# Changes to a helical minibinder for a halobacterial Tfx domain

The starting design is a 78-residue minibinder that rests its second and third helices against the Tfx C-terminal domain-containing DNA-binding protein of Halobacteria. All structures and outcomes here come from computation, not from experiment.

Target sequence: MSRANVSSVEASARDNVERAKETVAFAEALSAPVRVEIPAGTDLYDAPQRVYDACDEAGVKVSQTAPDLMKTIGERAGDAVYGREVRERLLVTVAADGRIRVR

Starting binder: NIIIFLIERGISSRDVRKIIFRLERIIRLRRYIRRLEDEIDKDDDDDDEDKKEYLYGLKPILRRMIRRLERLIIEVLT

Modelled complex:
């Protein structure tokens, strides 16, 4: 297989993966995932407990550690998180399989 | 086996699941903290102060998780 052919297959596979991710995300939203609100003013280090409490009540397992959750929330919230402070209200959703999203 | 012990005490499967989830979180966080302490002991660059501050923030989280697990265990056993 030539180098050009490999690059084309790789690019097509990336597109298919992105389409699949979008479809899964849409389906999970329809499955009524656990919704966790993190108010503005929250200490980022306290955010994992909010996620754990909501998921425990819903019977949803969260496999991420507190540092994992802090990192994910901080990275996906962008400018809404500064240092340890959540500056803008965040909506964290946790799917039945434990995957999280931050809006 | 902690699952068998809890079941033999008559604790509901829902409460057993909560206890197991919280215990797993504590164990994994404690392990993470110990790895970070080891990294700090071996690492002498400028990042040490940031890592120490981060570690300092994690220890209260671990203590709170332990206290909350202890409270849950007391609650389900009484």
């Amino acid at each position: 297989m030539s180098r050009a052919n490999v690059s084309s297959v790789e690019a097509s596979a990336r597109d298919n993966v992105e389409r699949a991710k979008e479809t899964v995300a849409f389906a999970e939203a329809l499955s009524a995932p656990v919704r966790v609100e993190i108010p503005a003013g929250t200490d980022l280090y306290d955010a994992p407990q909010r996620v754990y409490d909501a998921c425990d009540e819903a019977g949803v397992k969260v496999s991420q550690t507190a540092p994992d959750l802090m990192k994910t929330i901080g990275e996906r919230a962008g400018d809404a998180v500064y240092g340890r402070e959540v500056r803008e209200r965040l909506l964290v959703t946790v799917a039945a399989d434990g995957r999280i999203r931050v809006r | 086996n902690i699952i068998i012990f809890l079941i033999e005490r008559g604790i509901s499967s829902r409460d057993v699941r909560k206890i197991i989830f919280r215990l797993e979180r504590i164990i994994r966080l404690r392990r993470y903290i110990r790895r970070l302490e080891d990294e700090i002991d071996k690492d002498d660059d400028d990042d040490d102060e940031d890592k120490k501050e981060y570690l300092y923030g994690l220890k209260p989280i671990l203590r709170r998780m332990i206290r909350r697990l202890e409270r849950l265990i007391i609650e389900v056993l009484t």

Binder helix 2 sets Arg14, Lys18, Arg22 and Arg25 against the target's acidic Asp56 and Glu57, while its Leu29 and Tyr32 cover target Pro67. Binder helix 3 lays Tyr54 and Ile61 on target Tyr45, Leu58 on Pro67 and Met70, and Met65 on Tyr52. Its Arg64 and Arg68 pair with target Asp46 and Asp53.

Each round changes the running best, initially this design, and is compared with it.

## Round 1: N1S + Y54H

Binder Asn1 has no lasting contact with the target, while Tyr54 leans on target Tyr45. The variant behaves as a much improved binder in the prediction and becomes the running best.

His54 keeps the ring contact and adds a hydrogen bond to target Tyr45, which binder Leu58 now also reaches. Ser1 touches nothing, so the compact, polar histidine is the likelier cause, though it is not tested alone.

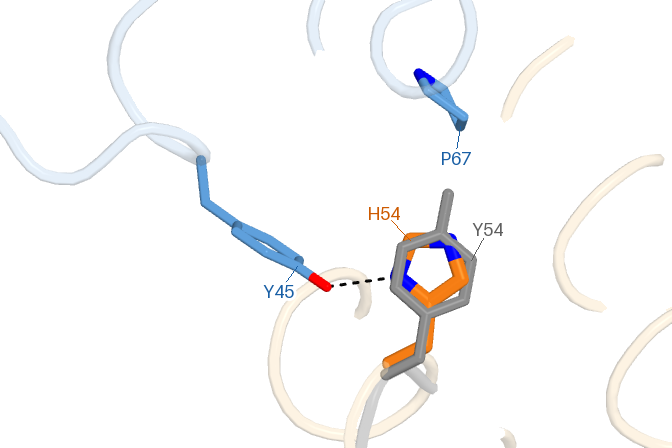
Y54H by target Tyr45 and Pro67, with the old binder laid onto the new pose; in close-ups the old side chain is gray, the new one orange and the target's residues blue. Each close-up shows one of several predicted models, with close polar atoms joined by dashes; the discussion ignores those that don't recur across predictions.

## Round 2: R28D + G57A

Binder Arg28 hydrogen-bonds to the backbone of target Ser63 and lies against Thr65; binder Gly57 grazes target Tyr45 and Arg84. With these changes, the complex is predicted to form far less readily.

No reliable pose emerges. Aspartate is short and cannot donate arginine's hydrogen bond, but the alanine may share the blame.

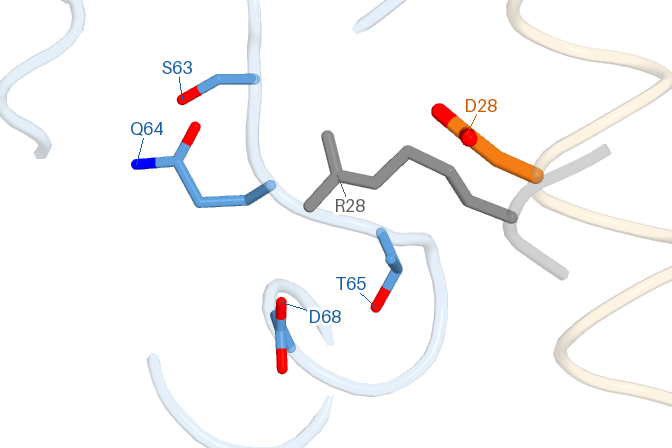
R28D laid onto the earlier pose, with target Ser63, Gln64, Thr65 and Asp68.

## Round 3: S13F + L29P

Binder Ser13 has no regular partner, and Leu29 covers target Pro67. Swap in this pair and the design ends up a much weaker binder in the model.

Its placement is uncertain. Proline lacks the backbone NH that a helix needs, so it plausibly distorts helix 2 where it meets the target.

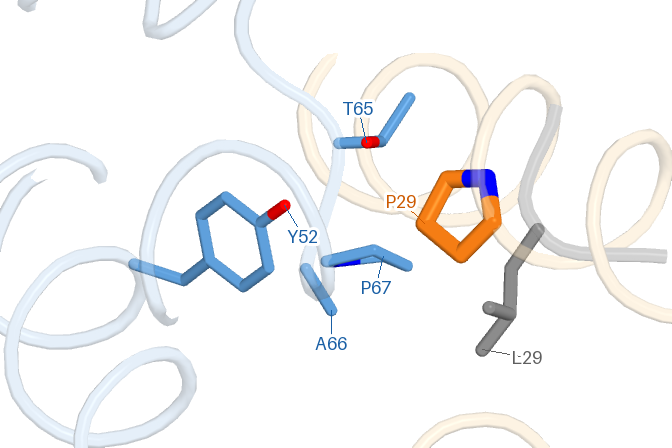
L29P laid onto the earlier pose, with target Tyr52, Thr65, Ala66 and Pro67.

## Round 4: R17D + Y32F

Binder Arg17 makes no persistent contact, while Tyr32 sits on target Pro67. According to the prediction, this variant binds far worse than the running best.

It finds no dependable pose. Phenylalanine retains the ring, so suspicion falls on the charge reversal near an acidic target surface, although the lost hydroxyl could matter too.

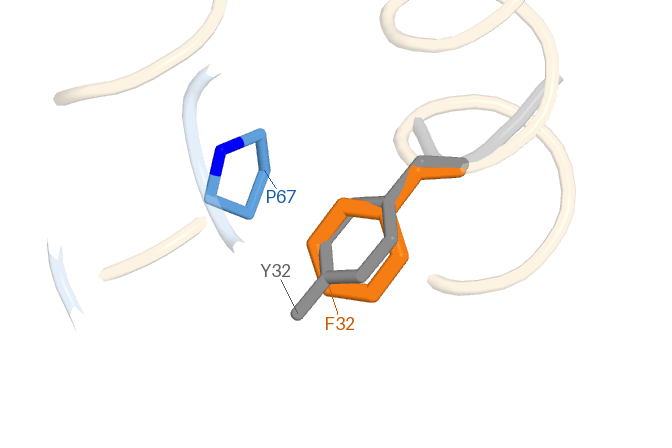
Y32F laid onto the earlier pose, with target Pro67.

## Round 5: R25S + R28M

Binder Arg25 lies along target Tyr52 and forms a salt bridge with Asp56; binder Arg28 engages target Ser63 and Thr65. The variant is modelled as a severely compromised binder.

The complex cannot be placed with confidence. Serine is probably too short to span target Tyr52 and Asp56, and methionine offers no side-chain donor to the target backbone.

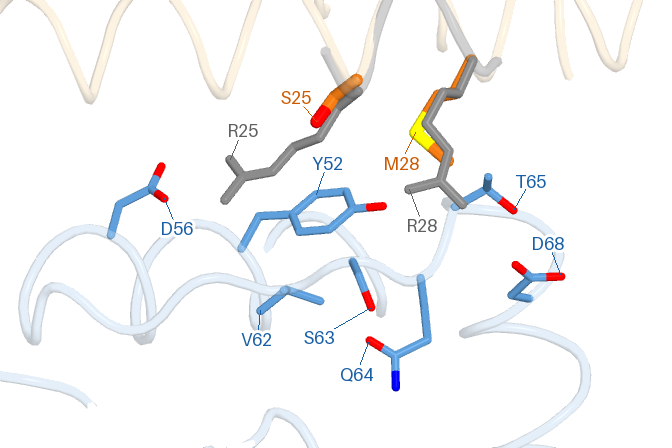
R25S + R28M laid onto the earlier pose, with target Tyr52, Asp56, Ser63 and Thr65 among the residues drawn.

## Round 6: S13I + R14A + R22L + R25V

Binder Ser13 is unengaged, Arg14 pairs with target Glu57, and Arg22 and Arg25 both pair with target Asp56, with Arg25 also resting on Tyr52. After these changes, the complex is expected to form much less readily.

No convincing pose remains. Nonpolar side chains cannot replace the salt bridges, which likely leaves the acidic patch short of partners.

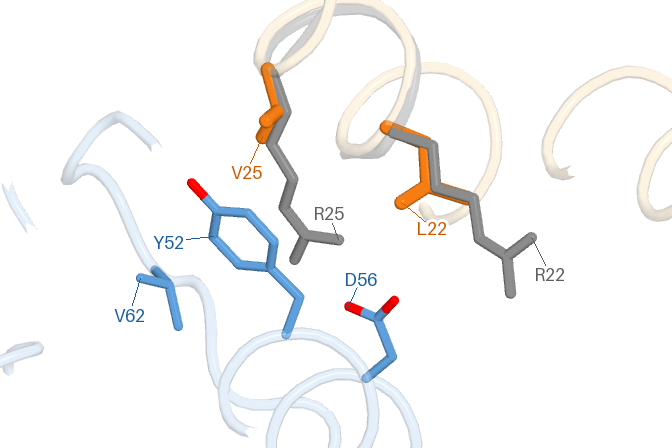
R25V + R22L laid onto the earlier pose, with target Tyr52, Asp56 and Val62.

## Round 7: I7A + R25Q

Binder Ile7, in helix 1, stays clear of the target, while Arg25 spans target Tyr52 and Asp56. Swap these in and the predicted binding ends up much weaker.

Gln25 touches and hydrogen-bonds to target Tyr52 but gives up Asp56. Binder Met65 loses target Tyr52, while binder Phe21 gains it and Lys18 settles against target Asp56. The new contacts apparently do not repay the losses, though Ala7 might also loosen the binder's fold.

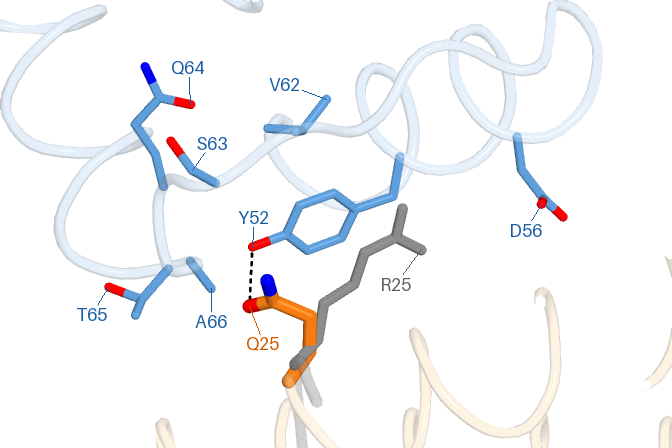
R25Q with target Tyr52, Asp56 and the stretch from Val62 to Ala66.

## Round 8: I11Y + S13I

Neither binder Ile11, in a loop, nor Ser13, in helix 2, holds on to the target. The prediction has this variant binding far worse than the running best.

Tyr11 finds no partner, and Ile13 only brushes target Ala20. The contacts do not explain the drop.

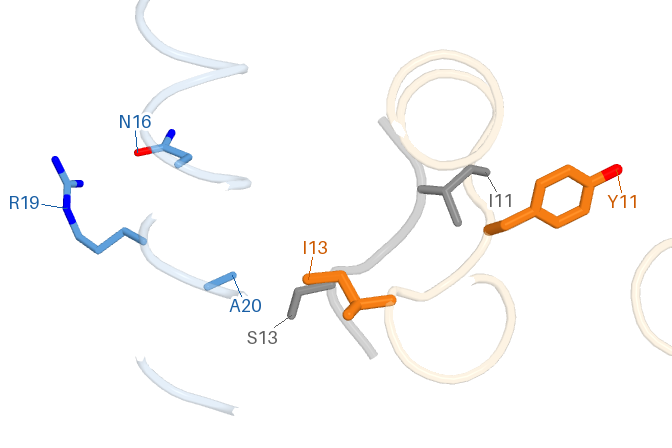
S13I + I11Y with target Asn16, Arg19 and Ala20.

## Round 9: I4Q + E24D

Binder Ile4 is off the interface, while Glu24 forms a salt bridge with target Lys61. The variant behaves, by computation, as roughly equivalent to the running best, and is not carried forward.

Gln4 touches nothing, and the shorter Asp24 drops the salt bridge. That pairing seems to contribute little, as is common for exposed charges.

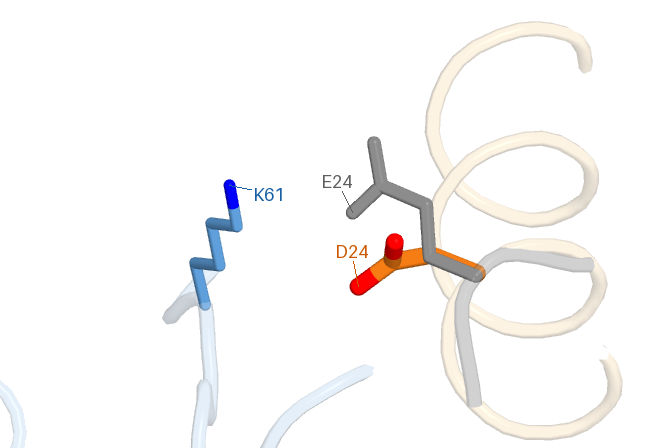
E24D with target Lys61.

## Round 10: E24M + R25Q + I61M + R68E

Binder Glu24 pairs with target Lys61, and binder Arg25 with target Asp56 beside Tyr52. Binder Ile61 rests on target Tyr45, and binder Arg68 meets target Gln49 and Asp53. If the binder takes all these changes, its complex is predicted to form far less readily.

The pose shifts, and these salt bridges vanish. Gln25 hydrogen-bonds to target Tyr52 and the Val62 backbone, while binder Met61 stays on target Tyr45. Binder Arg22 picks up target Asp53, but binder Leu58 leaves target Pro67 and Met70. Losing the Asp56 pairing at position 25 and putting Glu68 near target Asp53 are both plausible costs.

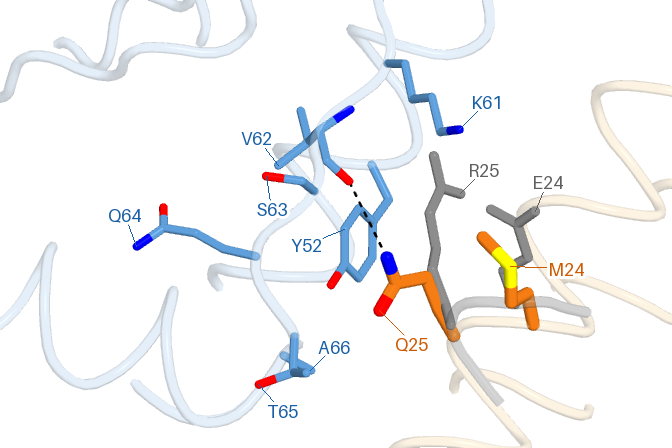
R25Q + E24M with target Tyr52 and the stretch from Lys61 to Ala66.

## Round 11: S13E + F21Y

Binder Ser13 lacks a partner, and Phe21 lies against target Lys61. Swap in this pair and the design is predicted to bind much like the running best, which stays in place.

Tyr21 preserves the contact, suggesting that the ring does the work and the hydroxyl adds little. Glu13 stays unengaged.

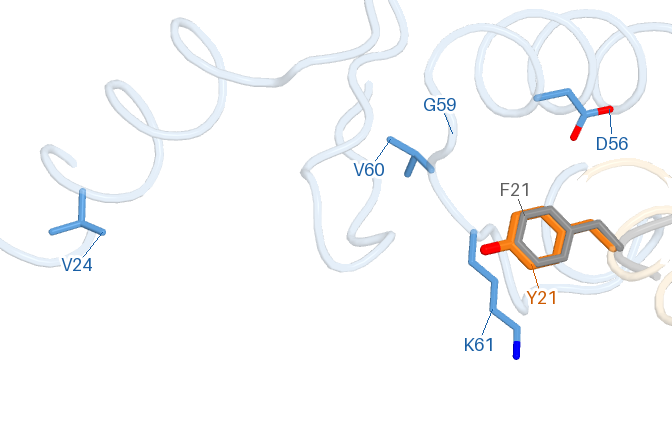
F21Y with target Val24, Asp56, Gly59, Val60 and Lys61.

## Round 12: I7W + S13Y + K18R + R25L

Binder Ile7 and Ser13 make no lasting contact, Lys18 just reaches target Glu57, and Arg25 spans target Tyr52 and Asp56. According to the prediction, the variant binds far worse.

Its pose is unresolved. Leucine cannot hydrogen-bond to target Asp56, echoing earlier replacements at position 25, but the bulky new aromatics may also interfere.

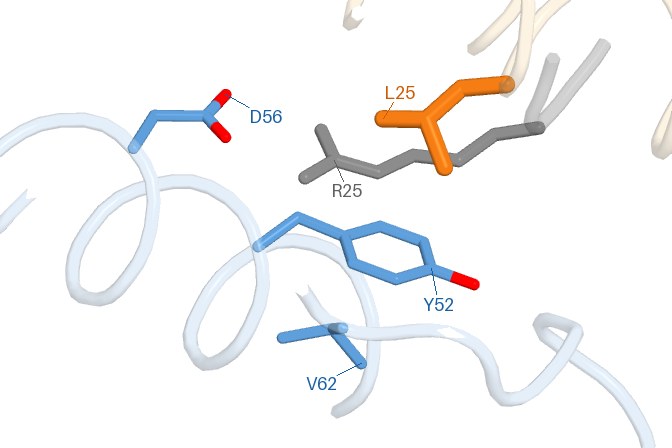
R25L laid onto the earlier pose, with target Tyr52, Asp56 and Val62.

## Round 13: R22K + I61M

Binder Arg22 pairs with target Asp56, and binder Ile61 sits on target Tyr45. The variant behaves as an improved binder in the model and becomes the running best.

Lys22 bridges both target Asp53 and Asp56. The longer, unbranched Met61 keeps target Tyr45 and reaches Ala66, although binder Leu58 loses target Pro67 and Met70. Either change could supply the gain; methionine's presence in round 10 shows that it guarantees nothing alone.

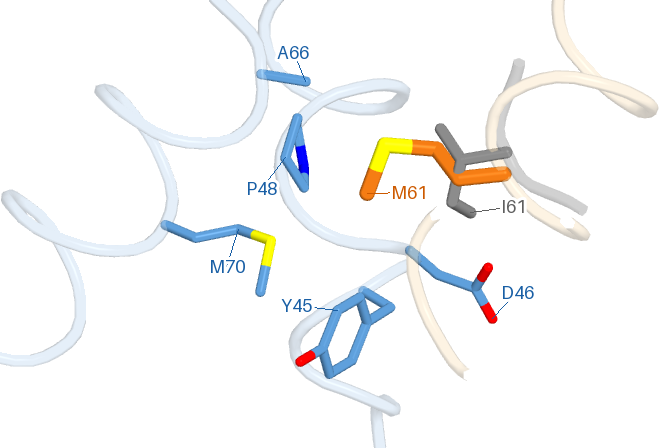
I61M with target Tyr45, Asp46, Pro48, Ala66 and Met70.

## Round 14: F21H + R28T + L29M + G57Y

Binder Phe21 touches target Lys61, Arg28 engages target Ser63 and Thr65, Leu29 covers target Pro67, and Gly57 skims target Tyr45 and Arg84. With these changes, the modelled complex forms much less readily.

His21 and Met29 keep their partners, but Thr28 loses the backbone hydrogen bond. Tyr57 presses against target Tyr45 and Arg84, hydrogen-bonding to the latter. Binder Leu58 regains target Pro67, while Met61 loses target Ala66. The large ring may nudge helix 3 aside, though no single cause is isolated.

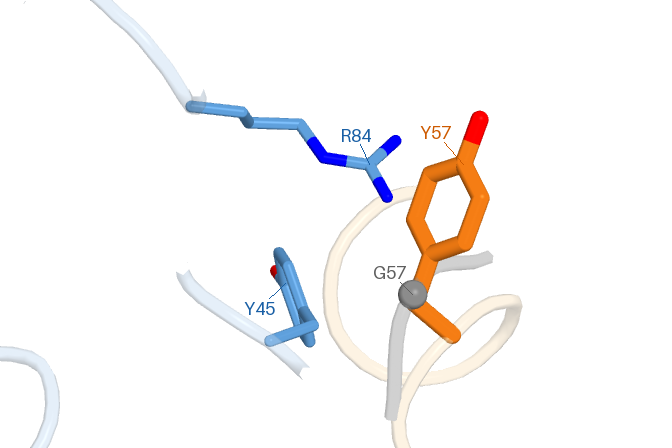
G57Y with target Tyr45 and Arg84.

## Round 15: R14Q + R17F + L29P + E53R

Binder Arg14 holds target Glu57 by both side chain and backbone. Binder Arg17 is free, Leu29 covers target Pro67, and binder Glu53 grazes target Tyr45. Swap in this set and the expected result is a far weaker binder.

No trustworthy pose appears. Proline again interrupts helix 2, and the lost positive charges probably compound the damage.

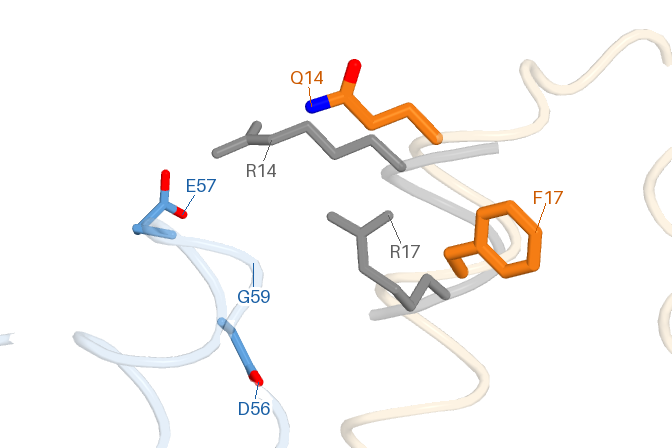
R14Q + R17F laid onto the earlier pose, with target Asp56, Glu57 and Gly59.

## Round 16: R14Q + M61K

Binder Arg14 grips target Glu57, and binder Met61 lies against target Tyr45 and Ala66. The prediction puts this variant's binding far below that of the running best.

The model cannot settle on a placement. Glutamine forfeits a salt bridge and lysine brings charge into a largely nonpolar patch; either might be enough.

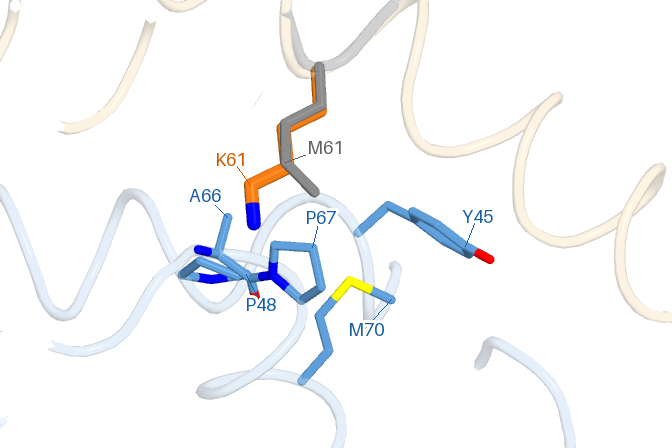
M61K laid onto the earlier pose, with target Tyr45, Pro48, Ala66, Pro67 and Met70.

## Round 17: F21M + R28T + G57M + R64H

Binder Phe21 meets target Lys61, Arg28 meets target Ser63 and Thr65, Gly57 skims target Tyr45 and Arg84, and Arg64 pairs with target Asp46. The variant is predicted to behave as a badly compromised binder.

Met57 fits against target Tyr45 and Arg84, and binder Glu53 gains a salt bridge to that arginine. However, Met21, Thr28 and His64 make only glancing contacts, and binder Lys18 loses its bridge to target Glu57. These scattered losses likely outweigh the gains.

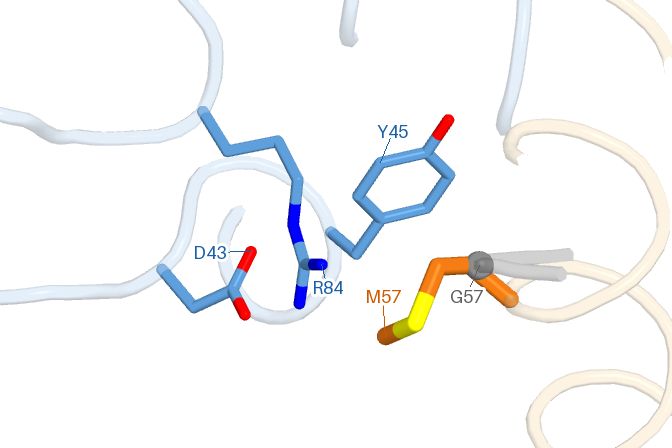
G57M with target Asp43, Tyr45 and Arg84.

## Round 18: R9Q + R28G + E39Q + G57N

Binder Arg9 and Glu39 are off the interface, Arg28 engages target Ser63 and Thr65, and Gly57 brushes target Tyr45 and Arg84. After these changes, the complex is predicted to form about as readily, and the running best is unchanged.

The glutamines touch nothing, and Gly28 gives up the hydrogen bond. Asn57 rests on target Tyr45 and hydrogen-bonds to Arg84, while binder Leu58 recovers target Pro67. A gain at 57 may offset a loss at 28; in any case, binder Arg28 is not indispensable.

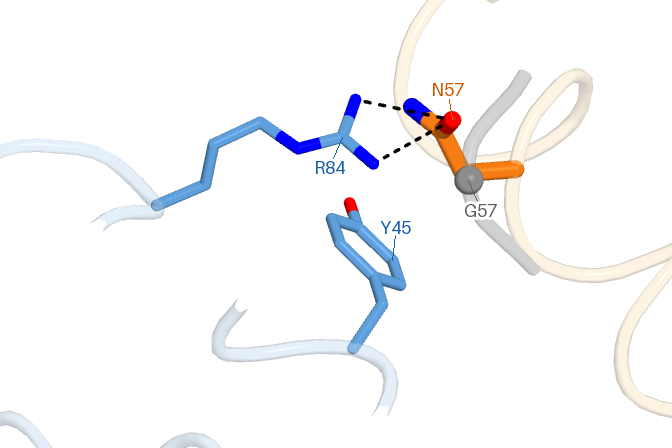
G57N with target Tyr45 and Arg84.

## Round 19: I19V + R25H + D46G + G57N

Binder Ile19 and the binder's loop residue Asp46 have no regular target partner. Binder Arg25 spans target Tyr52 and Asp56, and Gly57 skims target Tyr45 and Arg84. Swap these in and the design ends up a stronger binder by prediction, becoming the running best.

His25 stays on target Tyr52 and hydrogen-bonds to Asp56, a combination not seen with the other replacements there. Asn57 again engages target Tyr45 and Arg84, while Val19 and Gly46 touch nothing. Binder Lys18 nestles against target Glu57, and Phe21 against target Asp56 and Gly59, though binder Arg28 leaves target Thr65. His25 and Asn57 are the likeliest contributors, but neither is isolated.

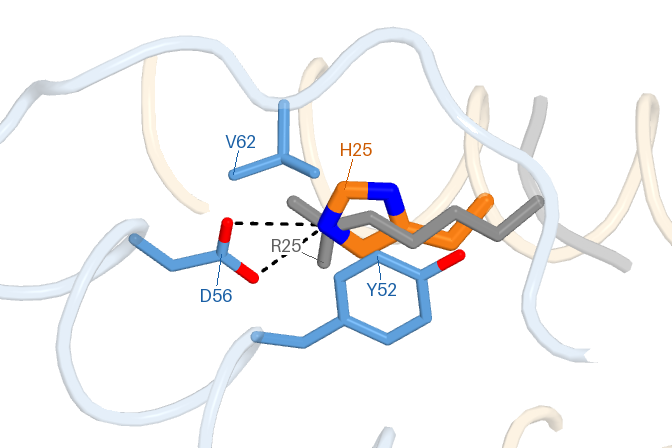
R25H with target Tyr52, Asp56 and Val62.

## The resulting design

The overall best comes from round 19 and carries N1S + I19V + R22K + R25H + D46G + Y54H + G57N + I61M. It is predicted to bind far better than the starting design, with a confidently modelled interface.

Final binder: SIIIFLIERGISSRDVRKVIFKLEHIIRLRRYIRRLEDEIDKDDDGDDEDKKEHLYNLKPMLRRMIRRLERLIIEVLT

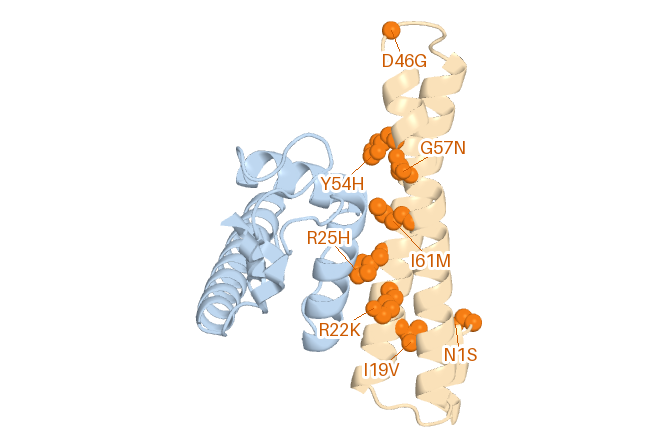
The whole final complex, with the target pale blue, the binder pale orange and side chains that differ from the start as orange spheres.

## What this target wants

The predictions favor positive side chains facing the target's acidic residues: binder Arg14 and Lys18 at Glu57, Lys22 at Asp53 and Asp56, Arg64 at Asp46, and Arg68 at Asp53. Binder position 25 appears to need a side chain that both lies on target Tyr52 and bonds to Asp56, as histidine and arginine do.

Around target Tyr45, they favor compact hydrogen-bonding residues, binder His54 and Asn57, the latter reaching target Arg84. Nonpolar contact comes from binder Leu58 and Met61 beside them, Met65 on target Tyr52, and Leu29 and Tyr32 on target Pro67. Phenylalanine or tyrosine suits binder position 21, against target Lys61. Binder Arg28 offers a useful but dispensable backbone hydrogen bond, and Glu24 seems to matter little.

The predictions argue against proline in helix 2, removing Arg14, acids at binder positions 17, 28 or 68, charge at 61, and bulky residues at 13 or 57. Since every round combines changes, these preferences remain inferences.